Scientist: A phenylalanine on a target helix sits at the heart of this site. The target is a phage protein, possibly just one domain of it: MTRRTITLTIADKDFDFTLGAPEVTKYFNAMTQTNKIAPAHNLLSTSVKADQRDDLKLYLVNPVTVIQIAGALLEEFSPDVEITVKKPSDTPSA

The starting binder is this nanobody: QVQLVETGGGLVQPGGSLKLSCAASGSISIKYTMGWYRQAPGKQRELVATMIGGAPLPSEDSVKGRFTISRDNAKNTVYLQMNSLKPEDTAVYYCNAWNLRRPYDDYWGQGTQVTVSS

Structure prediction before any mutation:
Amino acid sequence: MTRRTITLTIADKDFDFTLGAPEVTKYFNAMTQTNKIAPAHNLLSTSVKADQRDDLKLYLVNPVTVIQIAGALLEEFSPDVEITVKKPSDTPSA
Amino acid sequence: QVQLVETGGGLVQPGGSLKLSCAASGSISIKYTMGWYRQAPGKQRELVATMIGGAPLPSEDSVKGRFTISRDNAKNTVYLQMNSLKPEDTAVYYCNAWNLRRPYDDYWGQGTQVTVSS
Repeated sequence: MTRRTITLTIADKDFDFTLGAPEVTKYFNAMTQTNKIAPAHNLLSTSVKADQRDDLKLYLVNPVTVIQIAGALLEEFSPDVEITVKKPSDTPSA
Repeated sequence: QVQLVETGGGLVQPGGSLKLSCAASGSISIKYTMGWYRQAPGKQRELVATMIGGAPLPSEDSVKGRFTISRDNAKNTVYLQMNSLKPEDTAVYYCNAWNLRRPYDDYWGQGTQVTVSS
């Protein structure tokens, strides 16, 4: 995966995030059923442009917002891949 | 909606190998990843391997070099090749799909038991 800079508009201000495979790997490796907010917070804090970090912190106080911003960032990083599953157990024989 | 079905678990001796399969049925949004987690008795579920956009992400040190994730996009199936198995790998292994935008809205299989014992 190639390192990319992604711009997100949050409350009418543009924030620049730079991430690649290492940052995304760390996010998923830290995710569990009970540990979802801290990985998202870390993803955002470590990938945002350094001179924007303090401004971004204002939006990272609310865990719901942390999840929403991290989700948008990851969606932009990932190619738009629709995984359409034909139901193998439901597909009748010709 | 979406069902994830794991197969391939079993009993294996230390140093052995197993290949797990996870077949997804139903429609999966483009907002999902797919991966493998495991849960040993009395422990929290932990990530083993994951893929995003069809590419595997680097593994953690505990399984580095021993476990390999792969995907067959035509079959909507992900695999976990487990080599050099150790007793500490004993766990129920779950396939999952994370919704990138809504990580609390995720899909999990029922799990397949892997037991590494003499």

Colleague: The structures and outcomes are all model predictions, so experiments might tell a different story. Numbering is sequential along each chain, not by an antibody scheme. That phenylalanine is target F28, surrounded by binder T33, L47, T50, I52, L57, W98 and L100. Each trial edits the reference, meaning the best binder so far, and is compared with it.

Scientist: What do S27Y in CDR1 and Y104D in CDR3 do?

Colleague: They are expected to hurt. S27 has no stable contact, while Y104 rests against target K36; the edited binder cannot be placed reliably. Losing the ring may matter, but neither edit is isolated.

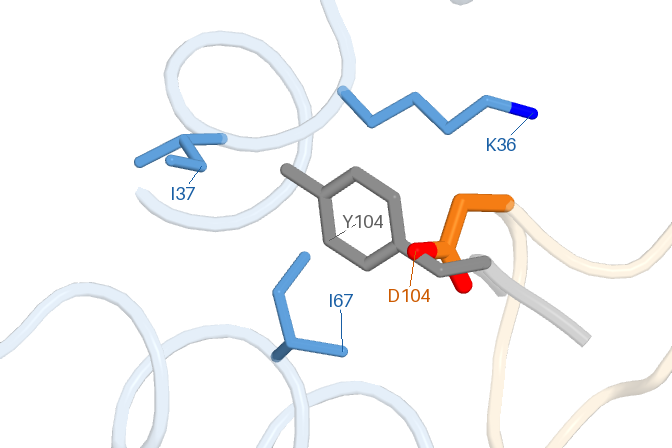
Y104D near target K36, I37 and I67, with the old side chain gray, the new one orange and target residues blue. Here and below, any dashes link polar atoms that lie close in one sampled model; the text counts only contacts that most of the models share.

Scientist: And Y104F?

Colleague: It is about level by the score, so the reference stays. Phenylalanine keeps the contact with target K36 and adds I37 and I67, suggesting that the hydroxyl is dispensable.

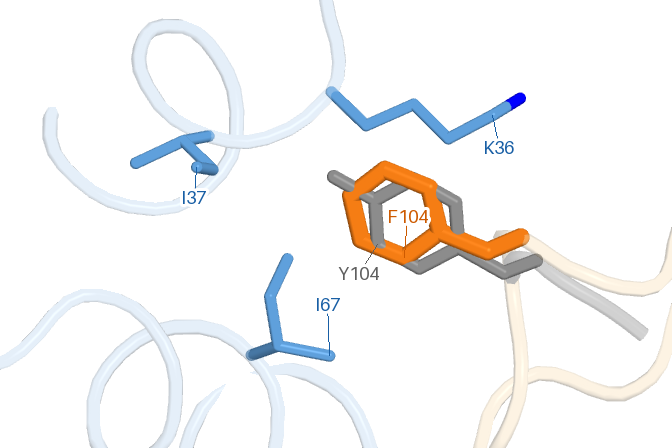
Y104F beside target K36, I37 and I67.

Scientist: What about T33S in CDR1 with I52L in CDR2?

Colleague: The pair is superior by the score and becomes the reference. Both positions still touch target F28. L52 keeps target S78 and adds M1 and F77, while binder G53 gains a backbone hydrogen bond to target S78. Leucine's different branching may fit better, though T33S could contribute.

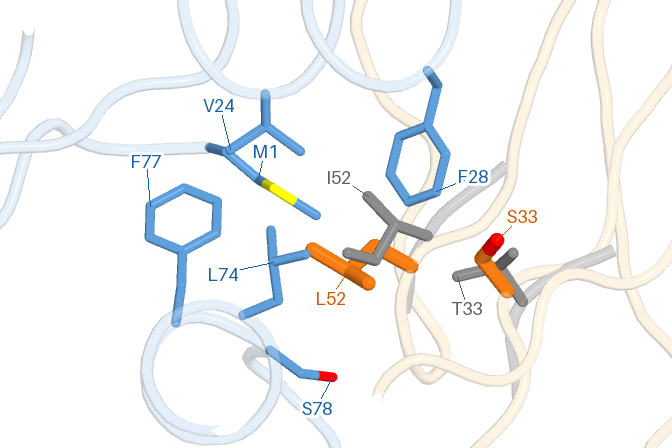
I52L and T33S with target M1, F28, F77 and S78.

Scientist: How do A55M in CDR2 and W98F in CDR3 fare?

Colleague: They are inferior by the score. M55 adds target F77 to alanine's contact with P79. F98 retains target F28 and M31 but loses T32 and K36, and binder G53's hydrogen bond disappears. Either edit could be responsible.

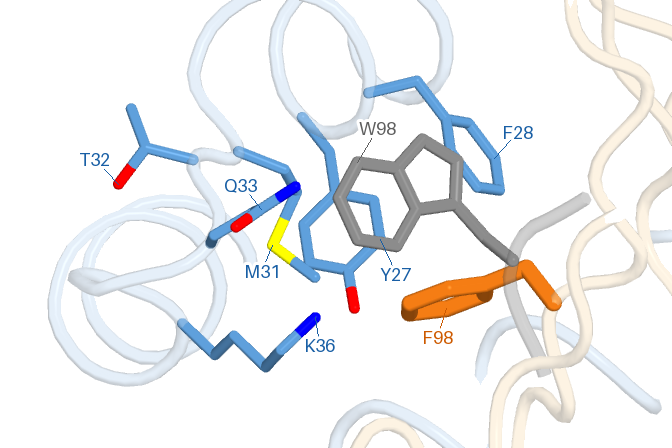
W98F among target F28, M31, T32 and K36.

Scientist: What does Y104G do?

Colleague: It is expected to hurt greatly. Glycine removes the ring lying against target K36, and the binding geometry becomes uncertain. Since phenylalanine is tolerated, a broad surface against the lysine's hydrocarbon stem probably matters, although glycine may also loosen the loop.

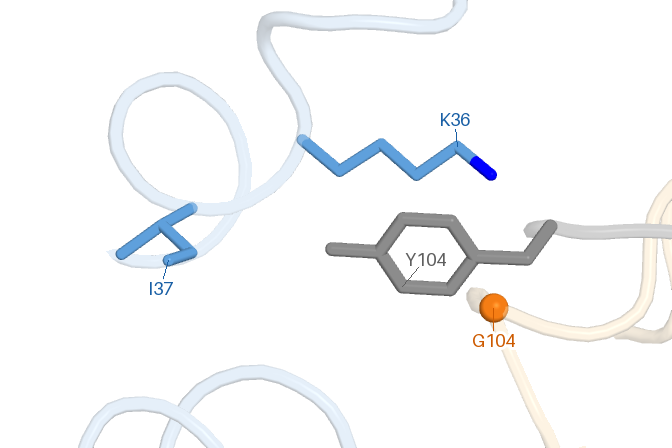
Y104G beside target K36 and I37.

Scientist: And L100I, in CDR3?

Colleague: Little change is expected, and leucine stays. Isoleucine keeps target L74 and E75 but leaves F28. Gains elsewhere, including a salt bridge from binder K31 to target E75, may compensate.

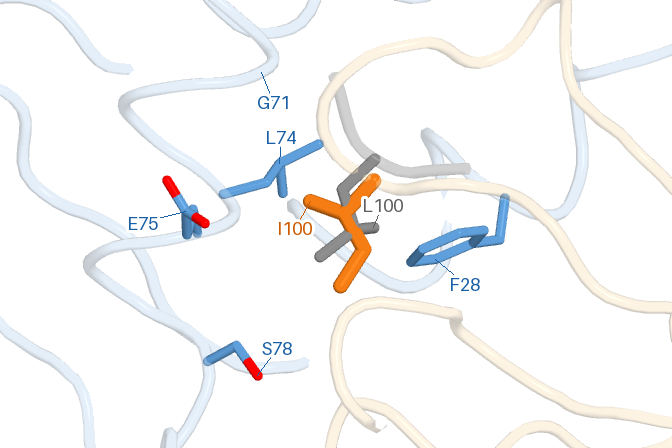
L100I with target F28, L74 and E75.

Scientist: What happens with L52A and L57D, both in CDR2?

Colleague: The design is far inferior by the score. Both leucines touch target M1 and F28, with L57 also reaching target A21 and V24. Without them, no dependable arrangement emerges. Shrinking one and charging the other plausibly spoils a hydrophobic patch.

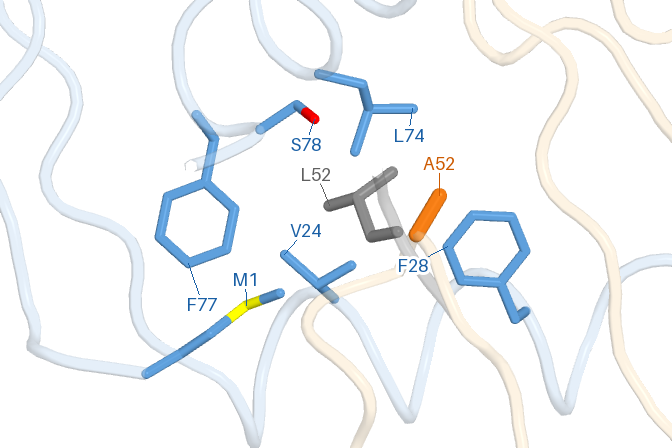
L52A, with the variant laid onto the earlier design's pose, near target F28, F77 and S78.

Scientist: Suppose L57Y comes with the CDR3 edits R101S and Y104H?

Colleague: That is expected to hurt badly. The reference has L57 on the hydrophobic patch, R101 salt-bridged to target E75 and Y104 against target K36. Serine cannot replace that charge, but the variant's placement is too uncertain to assign blame.

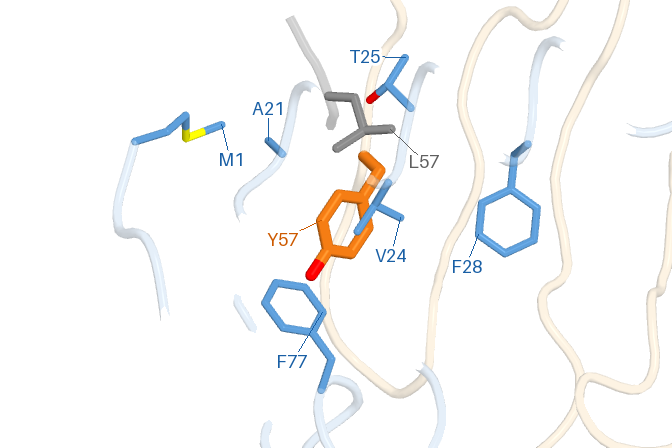
L57Y near target A21, V24 and F28.

Scientist: What about D106N, in CDR3?

Colleague: It comes out inferior by the score. Aspartate forms a salt bridge with target K36, whereas neutral asparagine only grazes target Q33 and K36. Their sizes are similar, so the lost charge is the likely cause.

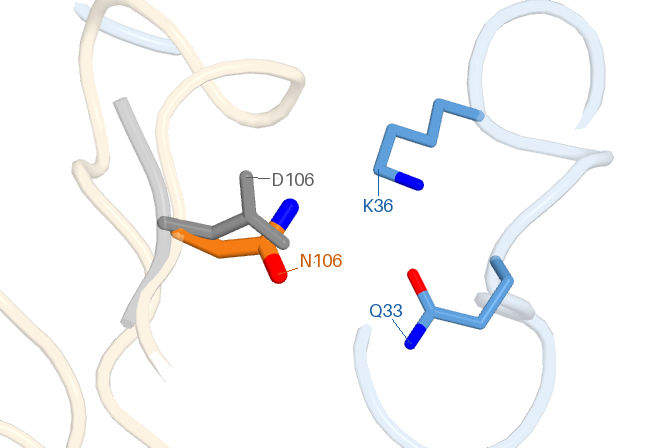
D106N, with the old binder laid onto the new pose, beside target Q33 and K36.

Scientist: And T50A in CDR2, together with W98I and D106N?

Colleague: These are expected to help, and all three enter the reference. A50 gives up a faint contact with target F28. I98 keeps only target M31 from tryptophan's broad footprint, and N106 trades the salt bridge for a hydrogen bond to target Q33. Binder framework residues L47 and E60 now reach target T25. Since D106N alone is unfavorable, the smaller residues may let the binder settle differently, but neither is isolated.

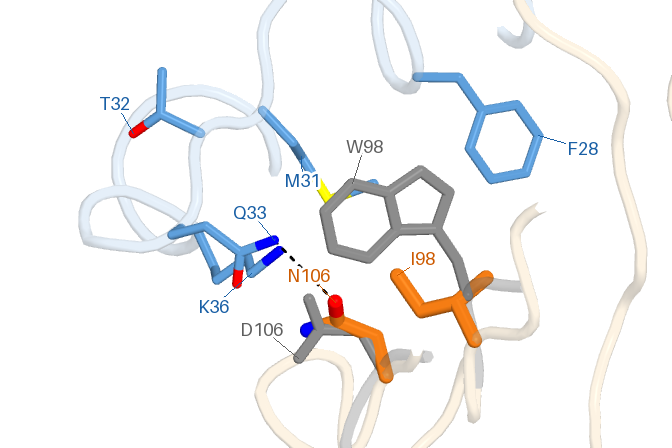
W98I and D106N with target F28, M31, Q33 and K36.

Scientist: How about L52Y, L57Y and P58A, all in CDR2?

Colleague: By the score, they are far inferior. Y52 loses leucine's contacts with target F28, F77 and S78. Y57 exchanges target A21 for F77, and A58 scarcely reaches target A21, where proline rests. The tyrosines may be too bulky here.

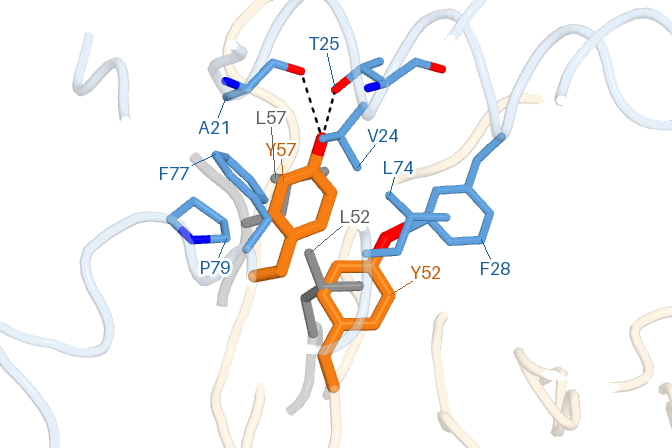
L57Y and L52Y near target V24, F28 and F77.

Scientist: What of L52V with L57M?

Colleague: They are expected to hurt. V52 loses target F77 but gains a backbone hydrogen bond to S78; M57 leaves target A21 and adds T25 and F28. The binder also shifts and gains other contacts, so the cause is unclear.

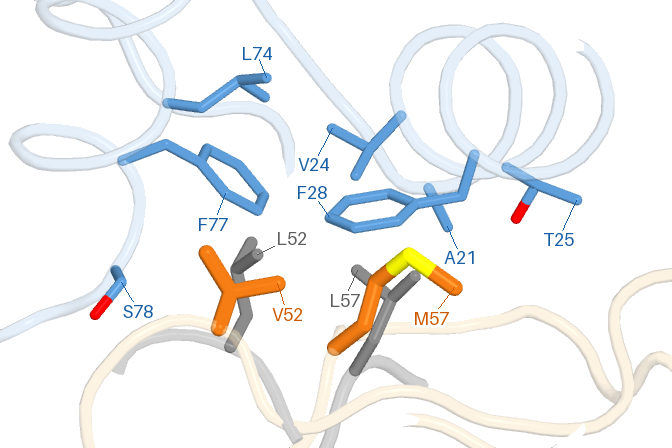
L52V and L57M with target V24, T25, F28 and S78.

Scientist: What does A55M do alone?

Colleague: It is far inferior by the score. Methionine keeps target P79 and adds F77, while binder E60 loses target T25 and other contacts form. These changes do not readily explain so large a drop.

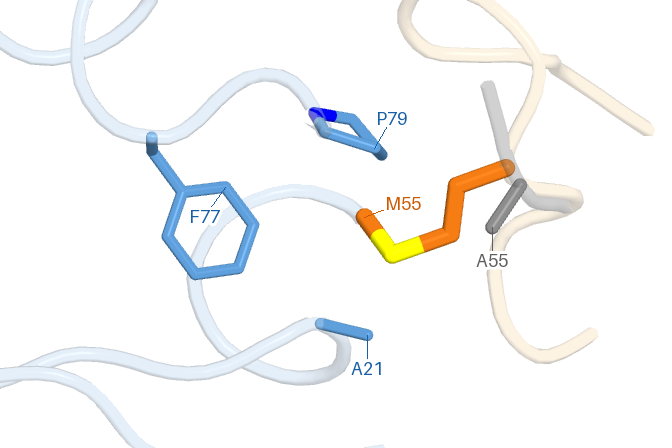
A55M, with the old binder laid onto the new pose, near target F77 and P79.

Scientist: And N106E?

Colleague: This edit is expected to help and joins the reference. A salt bridge with target K36 replaces the hydrogen bond to target Q33, and binder P103 gains a backbone hydrogen bond to that same lysine. As with D106N alone, the comparison suggests that negative charge suits this position.

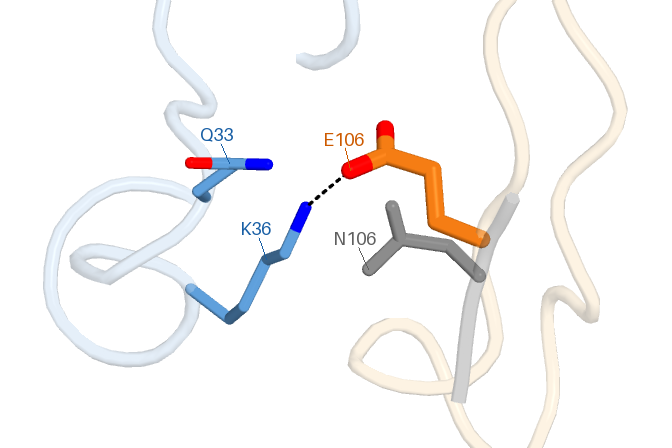
N106E beside target Q33 and K36.

Scientist: How do S33Y and L100Y do?

Colleague: They are expected to hurt substantially. Y33 meets target F28 more fully than serine does, and Y100 exchanges target L74 for E75 and S78. However, binder L47 loses target T25, F28 and N29, so the larger rings may push the framework away.

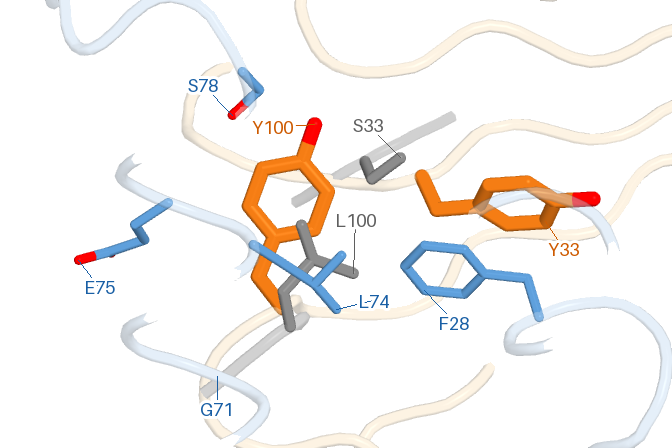
L100Y and S33Y around target F28, L74, E75 and S78.

Scientist: What about R101Y, P103W and E106W across CDR3?

Colleague: The result is far inferior by the score, with no trustworthy placement. The aromatics cannot make the salt bridges to target E75 and K36, and the proline nestled against target K36 and I67 is gone. Lost charge, added bulk and altered loop shape could all contribute.

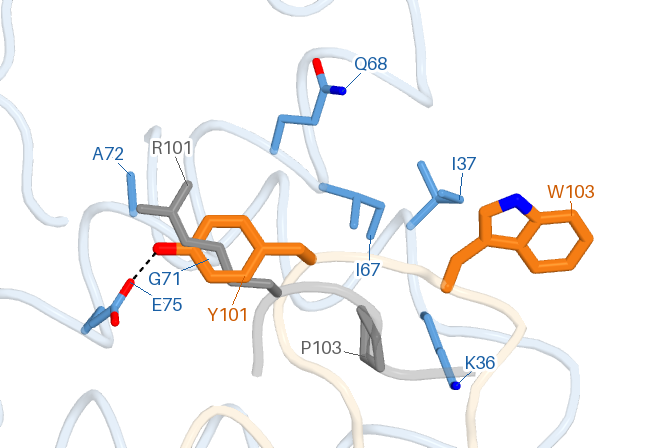
R101Y and P103W near target K36, I67 and E75.

Scientist: And A55M with I98F?

Colleague: Together they are expected to hurt greatly. M55 again adds target F77. F98 reaches target F28 as well as M31, while binder L100 loses its contact with F28. This trial cannot separate the two edits.

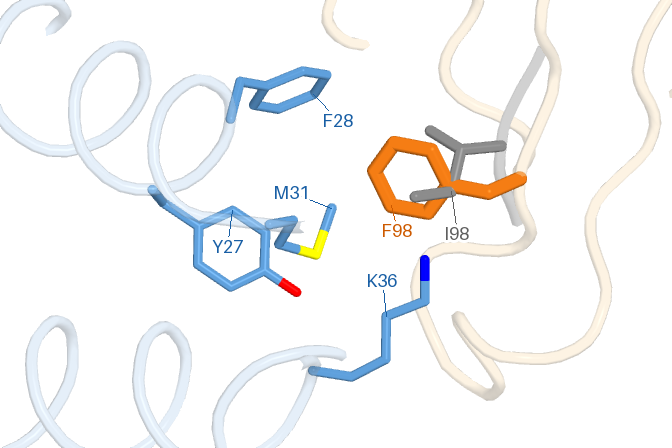
I98F with target F28 and M31.

Scientist: What does I98F do by itself?

Colleague: It too is far inferior by the score. The ring adds target Y27 and F28 to M31, but binder L100 loses target F28, L57 loses target A21, and P103 loses its hydrogen bond to target K36. An aromatic here seems to gain contacts at its neighbours' expense.

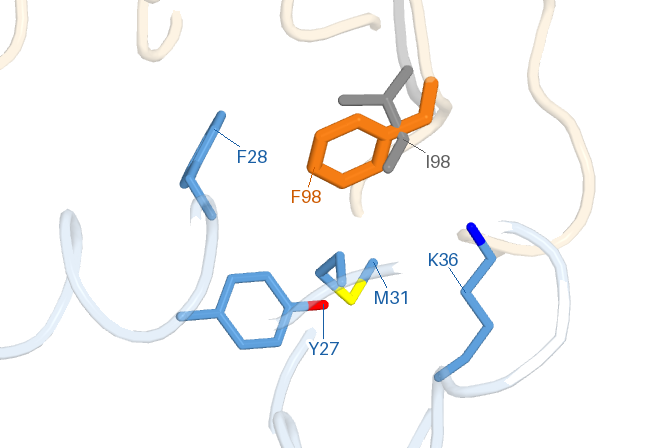
I98F among target Y27, F28, M31 and K36.

Scientist: What happens when A55M accompanies the CDR3 edit R102N?

Colleague: That is expected to hurt severely. R102 has no lasting contact, N102 just brushes target I67, and M55 extends beyond target P79 to M1 and F77. Binder L47 loses its backbone hydrogen bond to target N29. A55M is suspect from its solo result, while R102N's effect is unknown.

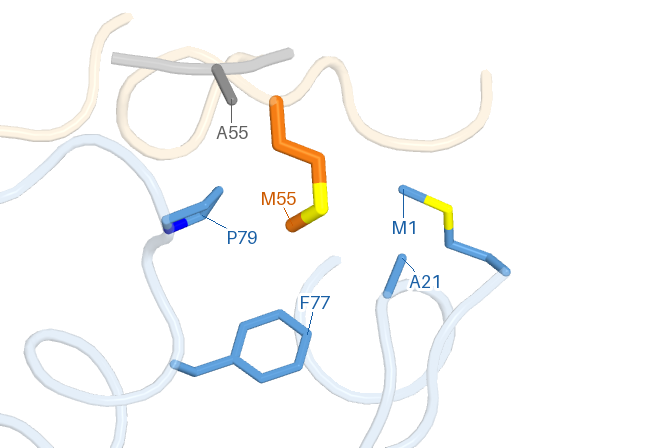
A55M near target M1, F77 and P79.

Scientist: Which design is best overall?

Colleague: The one carrying T33S, T50A, I52L, W98I and D106E, reached through asparagine at 106. It is far superior to the start by the score, and its interface is predicted with confidence. Its sequence is: QVQLVETGGGLVQPGGSLKLSCAASGSISIKYSMGWYRQAPGKQRELVAAMLGGAPLPSEDSVKGRFTISRDNAKNTVYLQMNSLKPEDTAVYYCNAINLRRPYDEYWGQGTQVTVSS

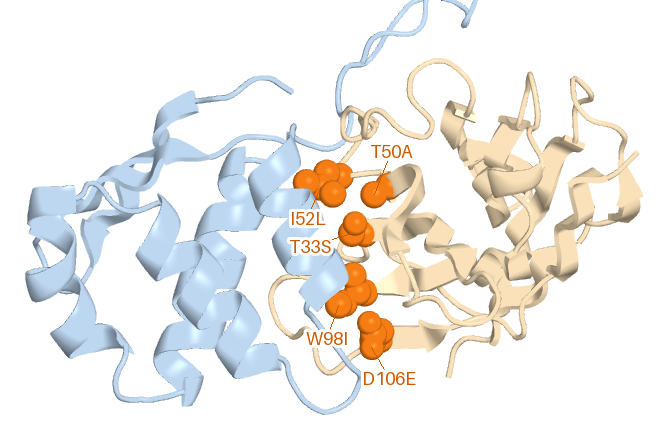
The whole final complex, with the target pale blue, the binder pale orange and side chains that differ from the start as orange spheres.

Scientist: So what does this target want from a binder?

Colleague: The predictions favor medium-sized aliphatic side chains across its hydrophobic surface: binder L47, L52 and L100 around target F28, L57 against target A21 and V24, and I98 against target M31. Beside these, they favor complementary charges, with binder R101 facing target E75 and an acid at 106 facing target K36. That lysine also rests against binder P103 and a ring at 104, either tyrosine or phenylalanine. Binder position 55 does well with a small alanine next to target P79.

They argue against methionine at 55, phenylalanine at 98 and stripping the ring from 104. Tyrosines at 33, 52, 57 and 100 also look unfavorable, though they appear only in combined edits. Larger side chains often touch more of this target without improving predicted binding, so each is best judged by what its neighbours lose as well as by what it gains.